Designing a minibinder against a Rhizobium response regulator

The starting design is a helical minibinder of 66 residues that lies against a response regulator from Rhizobium, mainly through its third helix.

Target sequence: MGDTVDGQQKLIDVLLIDDDPTEYEIIQYKLKKVDSHNVAVDFVCTLDAGLEKLAERNYDIILIDNMLPPHNDFRQTVPLIRRARYIGPVGIISSDISSNYFQSFGEFGADFRMSKQEVDARSLRYIFNEFTRDNSVPFDEDV

Starting binder: MSLKEFAERLIEQLDRGIITEEEAERRLEAFVRRNGVGPGSMFEFVANFWLRQIRYAGEAVRARRR

In silico complex, binder last:
């Protein structure tokens, strides 16, 4: 747990829901390599634990593994995240996003999908910069 | 102006009752067409996210009017 970096930027909080802790270690490593100390990732292994976290605090971004026992896939998990009244970005991560049902991710409340292979420092930085709803800018700085 | 900055301004206008949800969605879609890339790009996903945010803001406005 780190202190808030300088008052110019807000700490960006990410919730990772993935039953494989190796994925957390990989993401942490990739974030550390880009000096992303204003990005914090909380990790939980189950949807229920993730919902408990959402009841306790806000997150700027949720990343959820498609295969998350006891649930079959995002069609069962993402609606539950939305029923918990989370309005921020929800991204589905998976080792394989080729199945036809992934095309319907928006209907179930998710905002993007990506393969775990594509999850890296650049893609996470883009997601944090473009999908973060928070009021980040006090006034229009530079166009 | 970035897509995010544009969408945030639309949401502010919607929250203040200056425009309707339908108008905000139309304006965002037009912005995306002028500045967007082909379907399936990450830009498309960002655009869809902000359309969802506009819908949430519209729901909040309607709930307050009741």
């Amino acid at each position: 747990m780190g202190d808030t970096v300088d008052g110019q930027q807000k700490l960006i909080d990410v919730l990772l829901i993935d039953d494989d802790p190796t994925e957390y270690e990989i993401i942490q490593y990739k974030l550390k390599k880009v000096d992303s100390h204003n990005v914090a990732v909380d990790f939980v292994c189950t949807l229920d634990a993730g919902l408990e976290k959402l009841a306790e605090r806000n997150y700027d971004i949720i990343l959820i593994d498609n295969m998350l026992p006891p649930h079959n896939d995002f069609r069962q998990t993402v609606p539950l995240i939305r029923r918990a009244r989370y309005i921020g970005p929800v991204g589905i991560i998976s080792s394989d996003i080729s199945s036809n049902y992934f095309q319907s991710f928006g209907e179930f409340g998710a905002d993007f999908r990506m393969s775990k292979q594509e999850v890296d420092a650049r893609s996470l930085r883009y997601i944090f910069n473009e999908f973060t709803r928070d009021n980040s800018v006090p006034f229009d700085e530079d166009v | 102006m970035s897509l995010k900055e544009f969408a945030e301004r639309l949401i502010e206008q919607l929250d203040r009752g200056i425009i309707t949800e339908e108008e905000a969605e139309r304006r965002l879609e037009a912005f995306v067409r002028r500045n967007g890339v082909g379907p399936g790009s990450m830009f498309e996903f960002v655009a869809n996210f902000w359309l969802r945010q506009i819908r949430y803001a519209g729901e909040a406005v309607r709930a307050r009017r009741r």

Every structure and binding outcome here comes from computation, not from experiment.

Along binder helix 3, Met42, Val46 and Phe49 gather around target Phe131, while Phe45 meets target Phe105 and Tyr56 meets target Ile87. Binder Trp50, Arg52 and Gln53 hydrogen-bond to the target backbone, and Arg52 also pairs with target Asp111. From helix 1, Lys4 bonds to the backbone of target Thr132, and Arg9 forms a salt bridge with target Asp140. Each candidate is made from, and compared with, the best design so far, called the parent sequence.

1. Ser2→Thr is predicted to destabilize the complex with the target. Binder Ser2 sits in a loop and has no lasting target contact, and the threonine candidate cannot be placed reliably on the target. The contacts do not explain the loss, and the parent sequence stays.

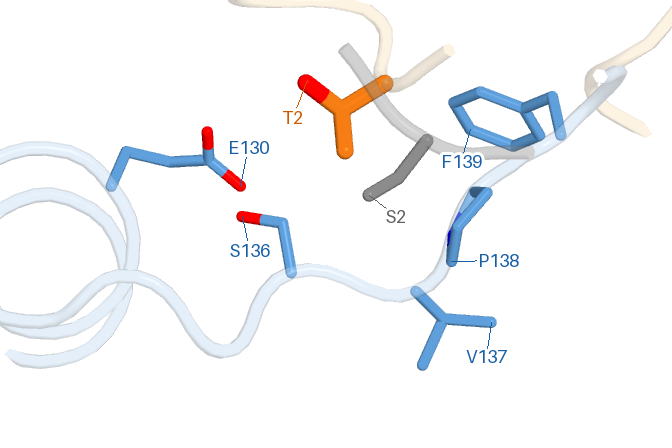
Ser2→Thr near target Glu130 and Ser136 to Phe139, with the old side chain gray, the new one orange and target residues blue. Throughout, dashed lines are the polar contacts of just the one model drawn; the text follows the consensus of the predictions, so the two can differ.

2. The Val46→Ala, Gln53→Leu candidate looks like a far better binder than the parent sequence in the prediction. In helix 3, the smaller Ala46 keeps valine's contact with target Phe131 but leaves Glu130. Leu53 gives up glutamine's hydrogen bond to the backbone of target Ile87 and only grazes that residue, while binder Arg52 now bonds to that backbone. Binder Met42 and Phe45 also reach target Phe112 and Arg113, respectively, suggesting that the helix settles differently. This comparison cannot divide the credit, and both replacements are carried forward.

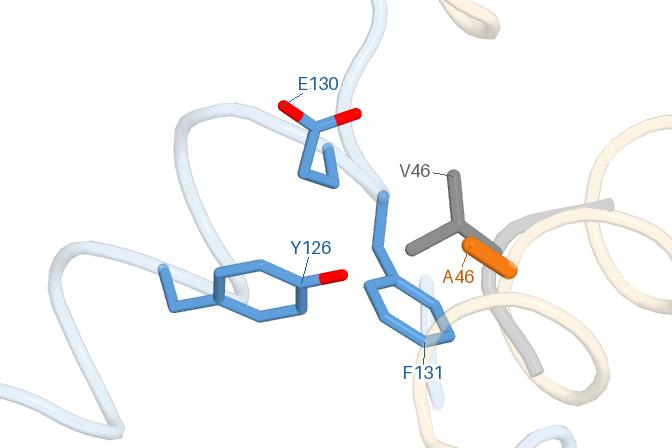
Val46→Ala beside target Tyr126, Glu130 and Phe131.

3. Lys4→Glu with Phe49→Leu is expected to impair binding severely. In the parent sequence, Lys4 bonds to the backbone of target Thr132, and Phe49 lies against target Gly88, Pro89, Asp111 and Phe131. The candidate has no dependable modelled placement. A glutamate side chain cannot donate lysine's hydrogen bond, and leucine covers less surface than an aromatic ring, so either could be responsible. Neither is kept.

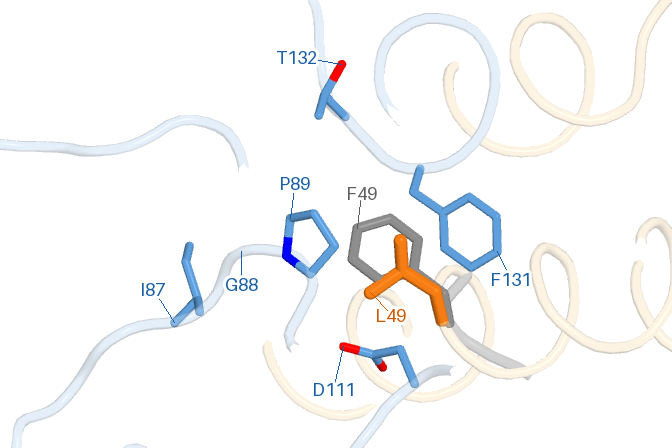
Phe49→Leu, overlaid on the parent's pose, with target Gly88, Pro89, Asp111 and Phe131.

4. Arg52→Lys with Tyr56→Val destabilizes the modelled complex. Lys52 preserves the salt bridge to target Asp111, but trades arginine's bonds to the backbone of target Ile87 and Gly88 for a bond to that of Ala110. A turn further along helix 3, the short Val56 loses tyrosine's contact with target Ile87. Both changes plausibly loosen the hold on the same target loop, and both are dropped.

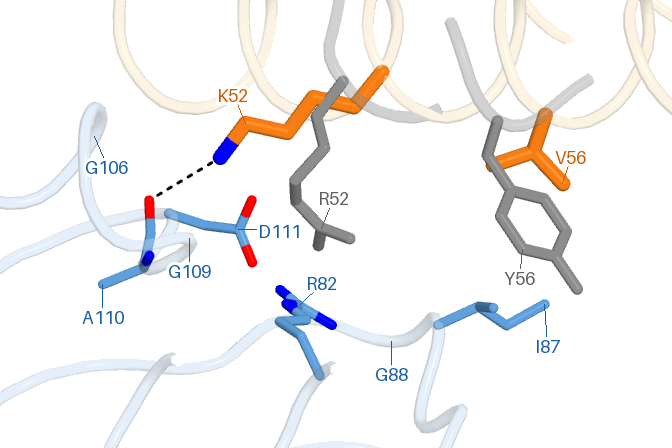
Arg52→Lys and Tyr56→Val with target Ile87, Gly88, Ala110 and Asp111.

5. The Ala46→Val candidate is predicted to be a far worse binder than the parent sequence. Ala46 rests against target Phe131, and restoring valine leaves the binder's position uncertain. This reversal isolates position 46: with Leu53 present, alanine is strongly favored, perhaps because a branched side chain holds the helix away from the target. Ala46 stays.

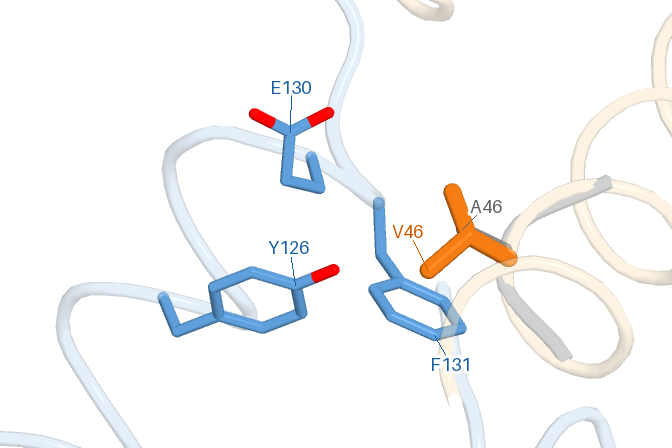
Ala46→Val, overlaid on the parent's pose, with target Tyr126, Glu130 and Phe131.

6. Glu12→Met probably makes no difference to predicted binding. Neither side chain at this helix 1 position contacts the target steadily. Binder Glu8 and Ile11 pick up target Val137, and binder Asp15 picks up Pro138, but these added contacts bring no clear advantage. The parent sequence is retained.

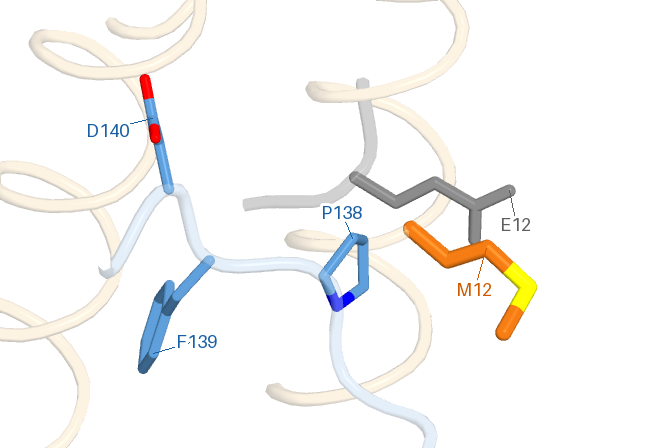
Glu12→Met with target Pro138, Phe139 and Asp140.

7. Phe45→Met greatly stabilizes the computed complex. The helix 3 phenylalanine touches target Phe105, Phe112, Arg113 and Phe131, whereas methionine keeps only Phe105 and Phe112. Elsewhere, binder Lys4 gains a backbone hydrogen bond with target Glu130, and binder Asp15 and Leu53 reach target Pro138 and Arg133, respectively. A flexible chain may fit against the target's rings more easily than another rigid ring, letting the rest of the binder settle. Met45 joins the parent sequence.

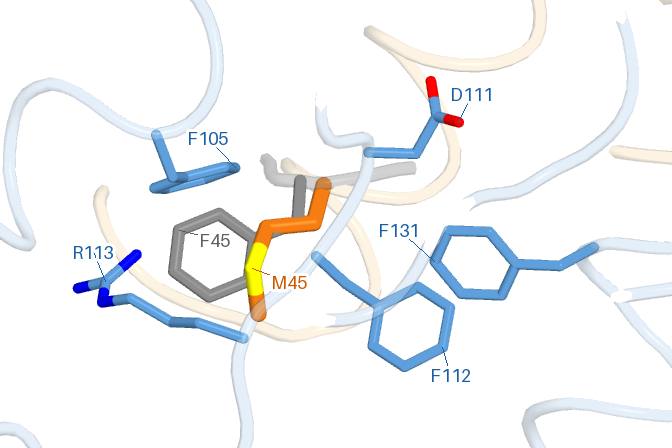
Phe45→Met among target Phe105, Phe112, Arg113 and Phe131.

8. The Met45→Gln candidate looks like neither a better nor a worse binder in the model. Glutamine still meets target Phe105 and Phe112 and adds a hydrogen bond to the backbone of Arg113, while binder Asp15 leaves target Pro138. Both side chains are unbranched and similar in length, so shape may matter more here than hydrophobicity. Met45 is retained.

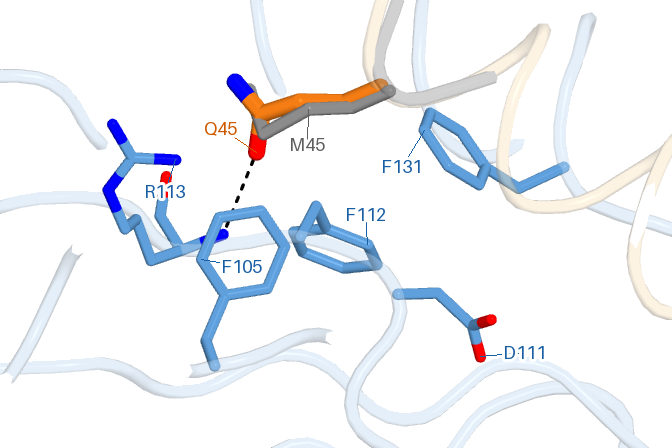
Met45→Gln with target Phe105, Phe112 and Arg113.

9. Lys4→Asn is expected to weaken binding sharply. From helix 1, Lys4 stretches along target Glu130, Thr132, Arg133 and Asp134, hydrogen-bonding to Thr132 and forming a salt bridge with Asp134, despite the nearby positive charge of target Lys10. The candidate yields no trustworthy arrangement. Asparagine is uncharged and probably too short to maintain this network, so Lys4 stays.

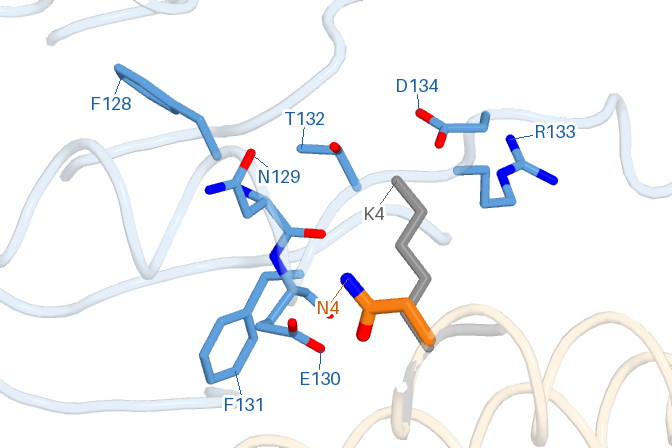
Lys4→Asn, overlaid on the parent's pose, with target Glu130, Thr132, Arg133 and Asp134.

10. Arg52→Lys with Ala60→Val strongly destabilizes the predicted complex. Lysine again keeps the salt bridge to target Asp111 and loses the backbone bonds to Ile87 and Gly88. Val60, further along helix 3, keeps target Phe139 and adds Val143, but binder Tyr56 loses Phe139 and binder Lys4 loses its bridge to target Asp134. Arginine's forked, hydrogen-bonding end may be important, although the accompanying valine prevents a firm conclusion. Neither replacement is kept.

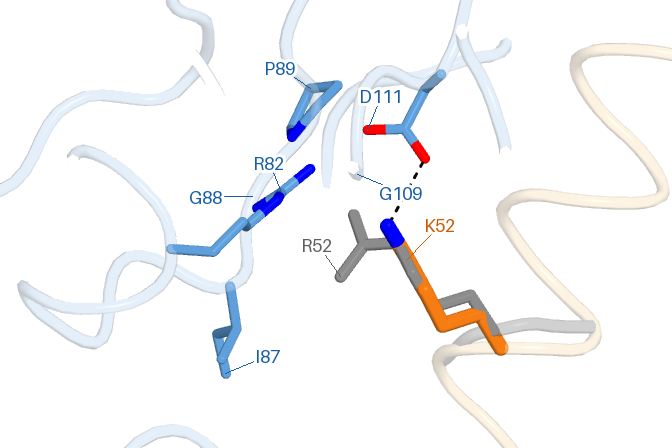
Arg52→Lys with target Arg82, Ile87, Gly88 and Asp111.

11. The Lys4→Arg, Ala47→Val candidate is modelled as a far worse binder than the parent sequence. Arg4 still bonds to target Thr132 and reaches the backbone of Phe128, but lacks lysine's Asp134 salt bridge, Glu130 hydrogen bond and close packing along the loop. Binder position 47, in helix 3, makes no steady contact before or after. Positive charge alone may be insufficient at position 4, though Val47 could also disturb the binder's own fold. Both are discarded.

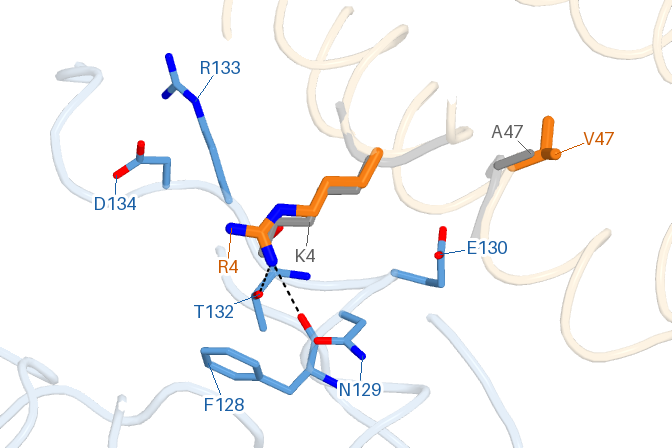
Lys4→Arg and Ala47→Val with target Phe128, Glu130, Thr132 and Asp134.

12. Tyr56→Ala probably impairs binding greatly, by the prediction. Tyrosine spans target Ile87 and Phe139, whereas alanine reaches only Phe139. As a lone replacement, this shows that position 56 matters in its own right, presumably because a large ring can link these separate target loops. Tyr56 stays.

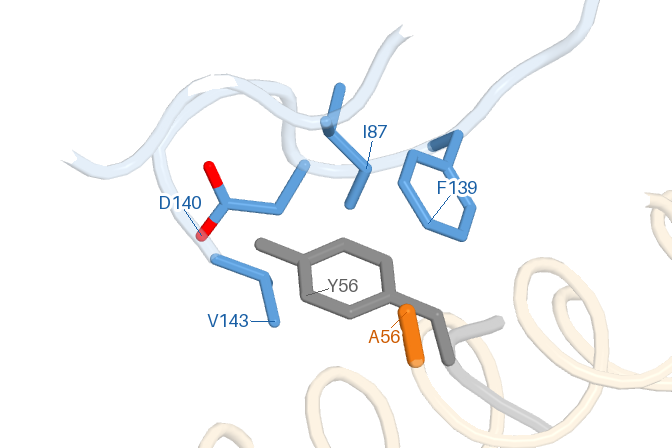
Tyr56→Ala with target Ile87 and Phe139.

13. Tyr56→Asn with Arg64→Lys is computed to destabilize the complex severely. The replacements remove the ring between target Ile87 and Phe139 and alter the late helix 3 residue that pairs with target Asp142. The new contacts are too uncertain to read. The result agrees with a need for bulk at position 56, but Lys64 may contribute, and neither is adopted.

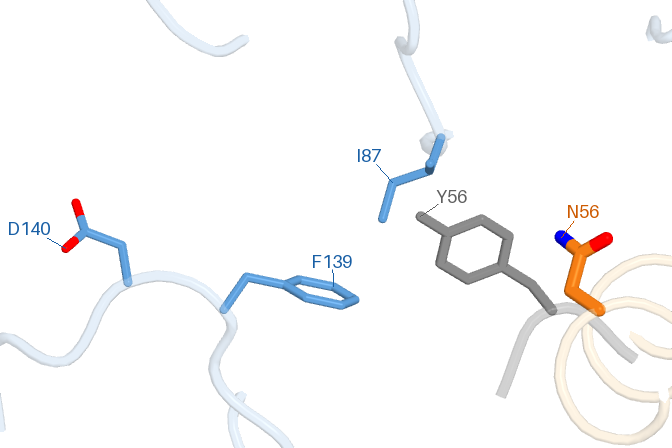
Tyr56→Asn with target Ile87, Phe139 and Asp140.

14. The Ser2→Tyr, Trp50→Val candidate looks like a far worse binder in the prediction. Ser2 only brushes target Glu130, while Trp50 bonds to that residue's backbone and lies against Thr132 and Arg133. No reliable bound arrangement emerges for the candidate. Valine offers neither the indole's hydrogen-bond donor nor its broad face, a plausible cause, although the position 2 change may also hurt. The parent sequence stands.

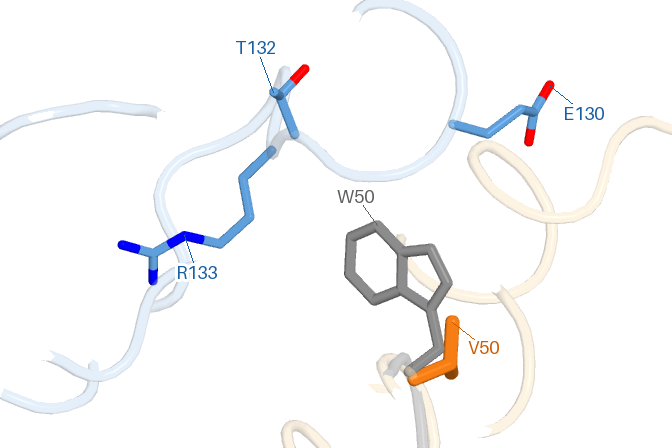
Trp50→Val, overlaid on the parent's pose, with target Glu130, Thr132 and Arg133.

15. Asp15→Val is expected to impair binding. In helix 1, aspartate touches target Pro138 and sits near the like charge of Asp142. Valine removes that repulsion and meets target Val137 and Phe139, which seems favorable locally. However, binder Lys4 loses its backbone hydrogen bond with target Glu130, so a shift of the helix may outweigh the gain. Asp15 stays.

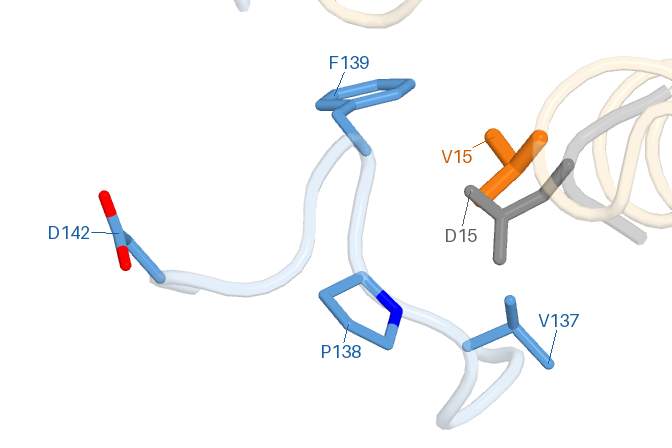
Asp15→Val with target Val137, Pro138, Phe139 and Asp142.

16. Glu12→Thr with Ala57→Leu stabilizes the modelled complex. Binder position 12 remains without a steady target contact, and Leu57 in helix 3 meets target Phe139 as alanine does, possibly covering more of the ring. Binder Glu8 gains a salt bridge with target Arg133, while binder Asp15 leaves target Pro138. Neither replacement is isolated, and both enter the parent sequence.

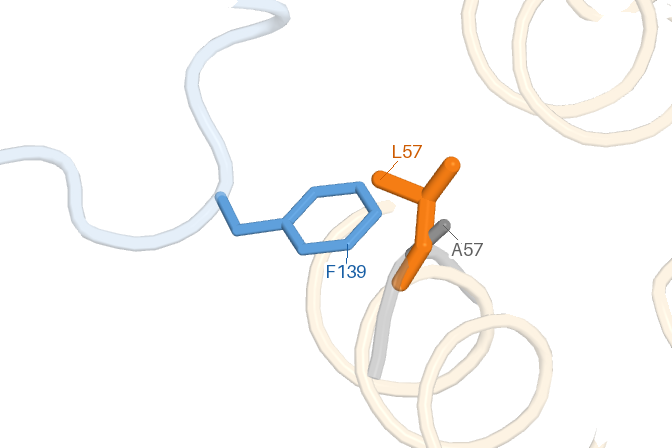
Ala57→Leu beside target Phe139.

17. The Ile11→Leu candidate is predicted to bind about as well as the parent sequence. Both isomers reach from helix 1 to target Phe139, suggesting that this contact tolerates either branching pattern. Ile11 is retained.

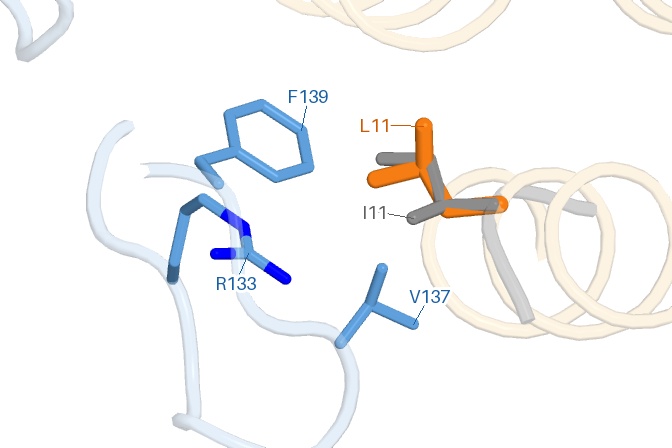
Ile11→Leu with target Arg133, Val137 and Phe139.

The best design overall is candidate 16, which carries Glu12→Thr, Phe45→Met, Val46→Ala, Gln53→Leu and Ala57→Leu. It is predicted to bind far better than the starting design, and its interface is modelled with confidence.

Final binder: MSLKEFAERLITQLDRGIITEEEAERRLEAFVRRNGVGPGSMFEMAANFWLRLIRYLGEAVRARRR

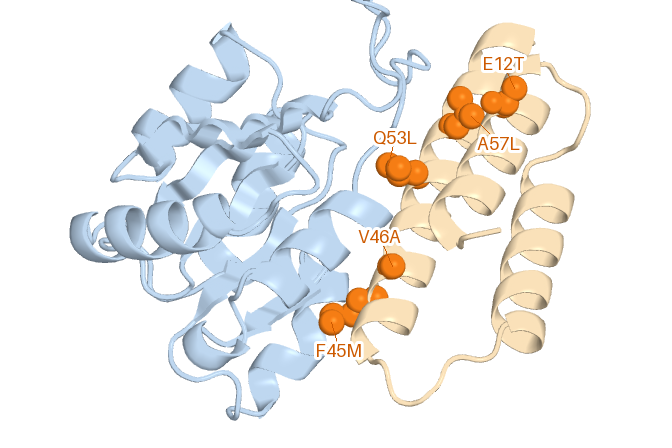
The final complex, with the target pale blue, the binder pale orange and the side chains that differ from the start as orange spheres.

The predictions favor a helix fitted closely to the target's aromatic patch of Phe105, Phe112 and Phe131. Binder Met42 and Phe49 flank target Phe131, position 46 does best with a small alanine, and position 45 prefers a flexible, unbranched methionine or glutamine. Further along, a large ring at binder position 56 links target Ile87 to Phe139, which is also surrounded by the binder's aliphatic Ile11, Leu53 and Leu57.

Around this core, the favored design holds the target's loops with polar contacts. Binder Lys4 engages target Thr132 and Asp134, Trp50 bonds to the backbone of target Glu130, and Arg52 connects target Asp111 with the backbone of Ile87 and Gly88. The case for Lys4 includes a lone replacement, whereas the cases for Phe49, Trp50 and Arg52 rest on paired ones.

The predictions argue against valine at binder position 46, phenylalanine at 45, and shorter side chains at 4 or 56. They also disfavor Thr2 and Val15, and they counsel caution in exchanging lysine and arginine where a side chain supplies hydrogen bonds as well as charge.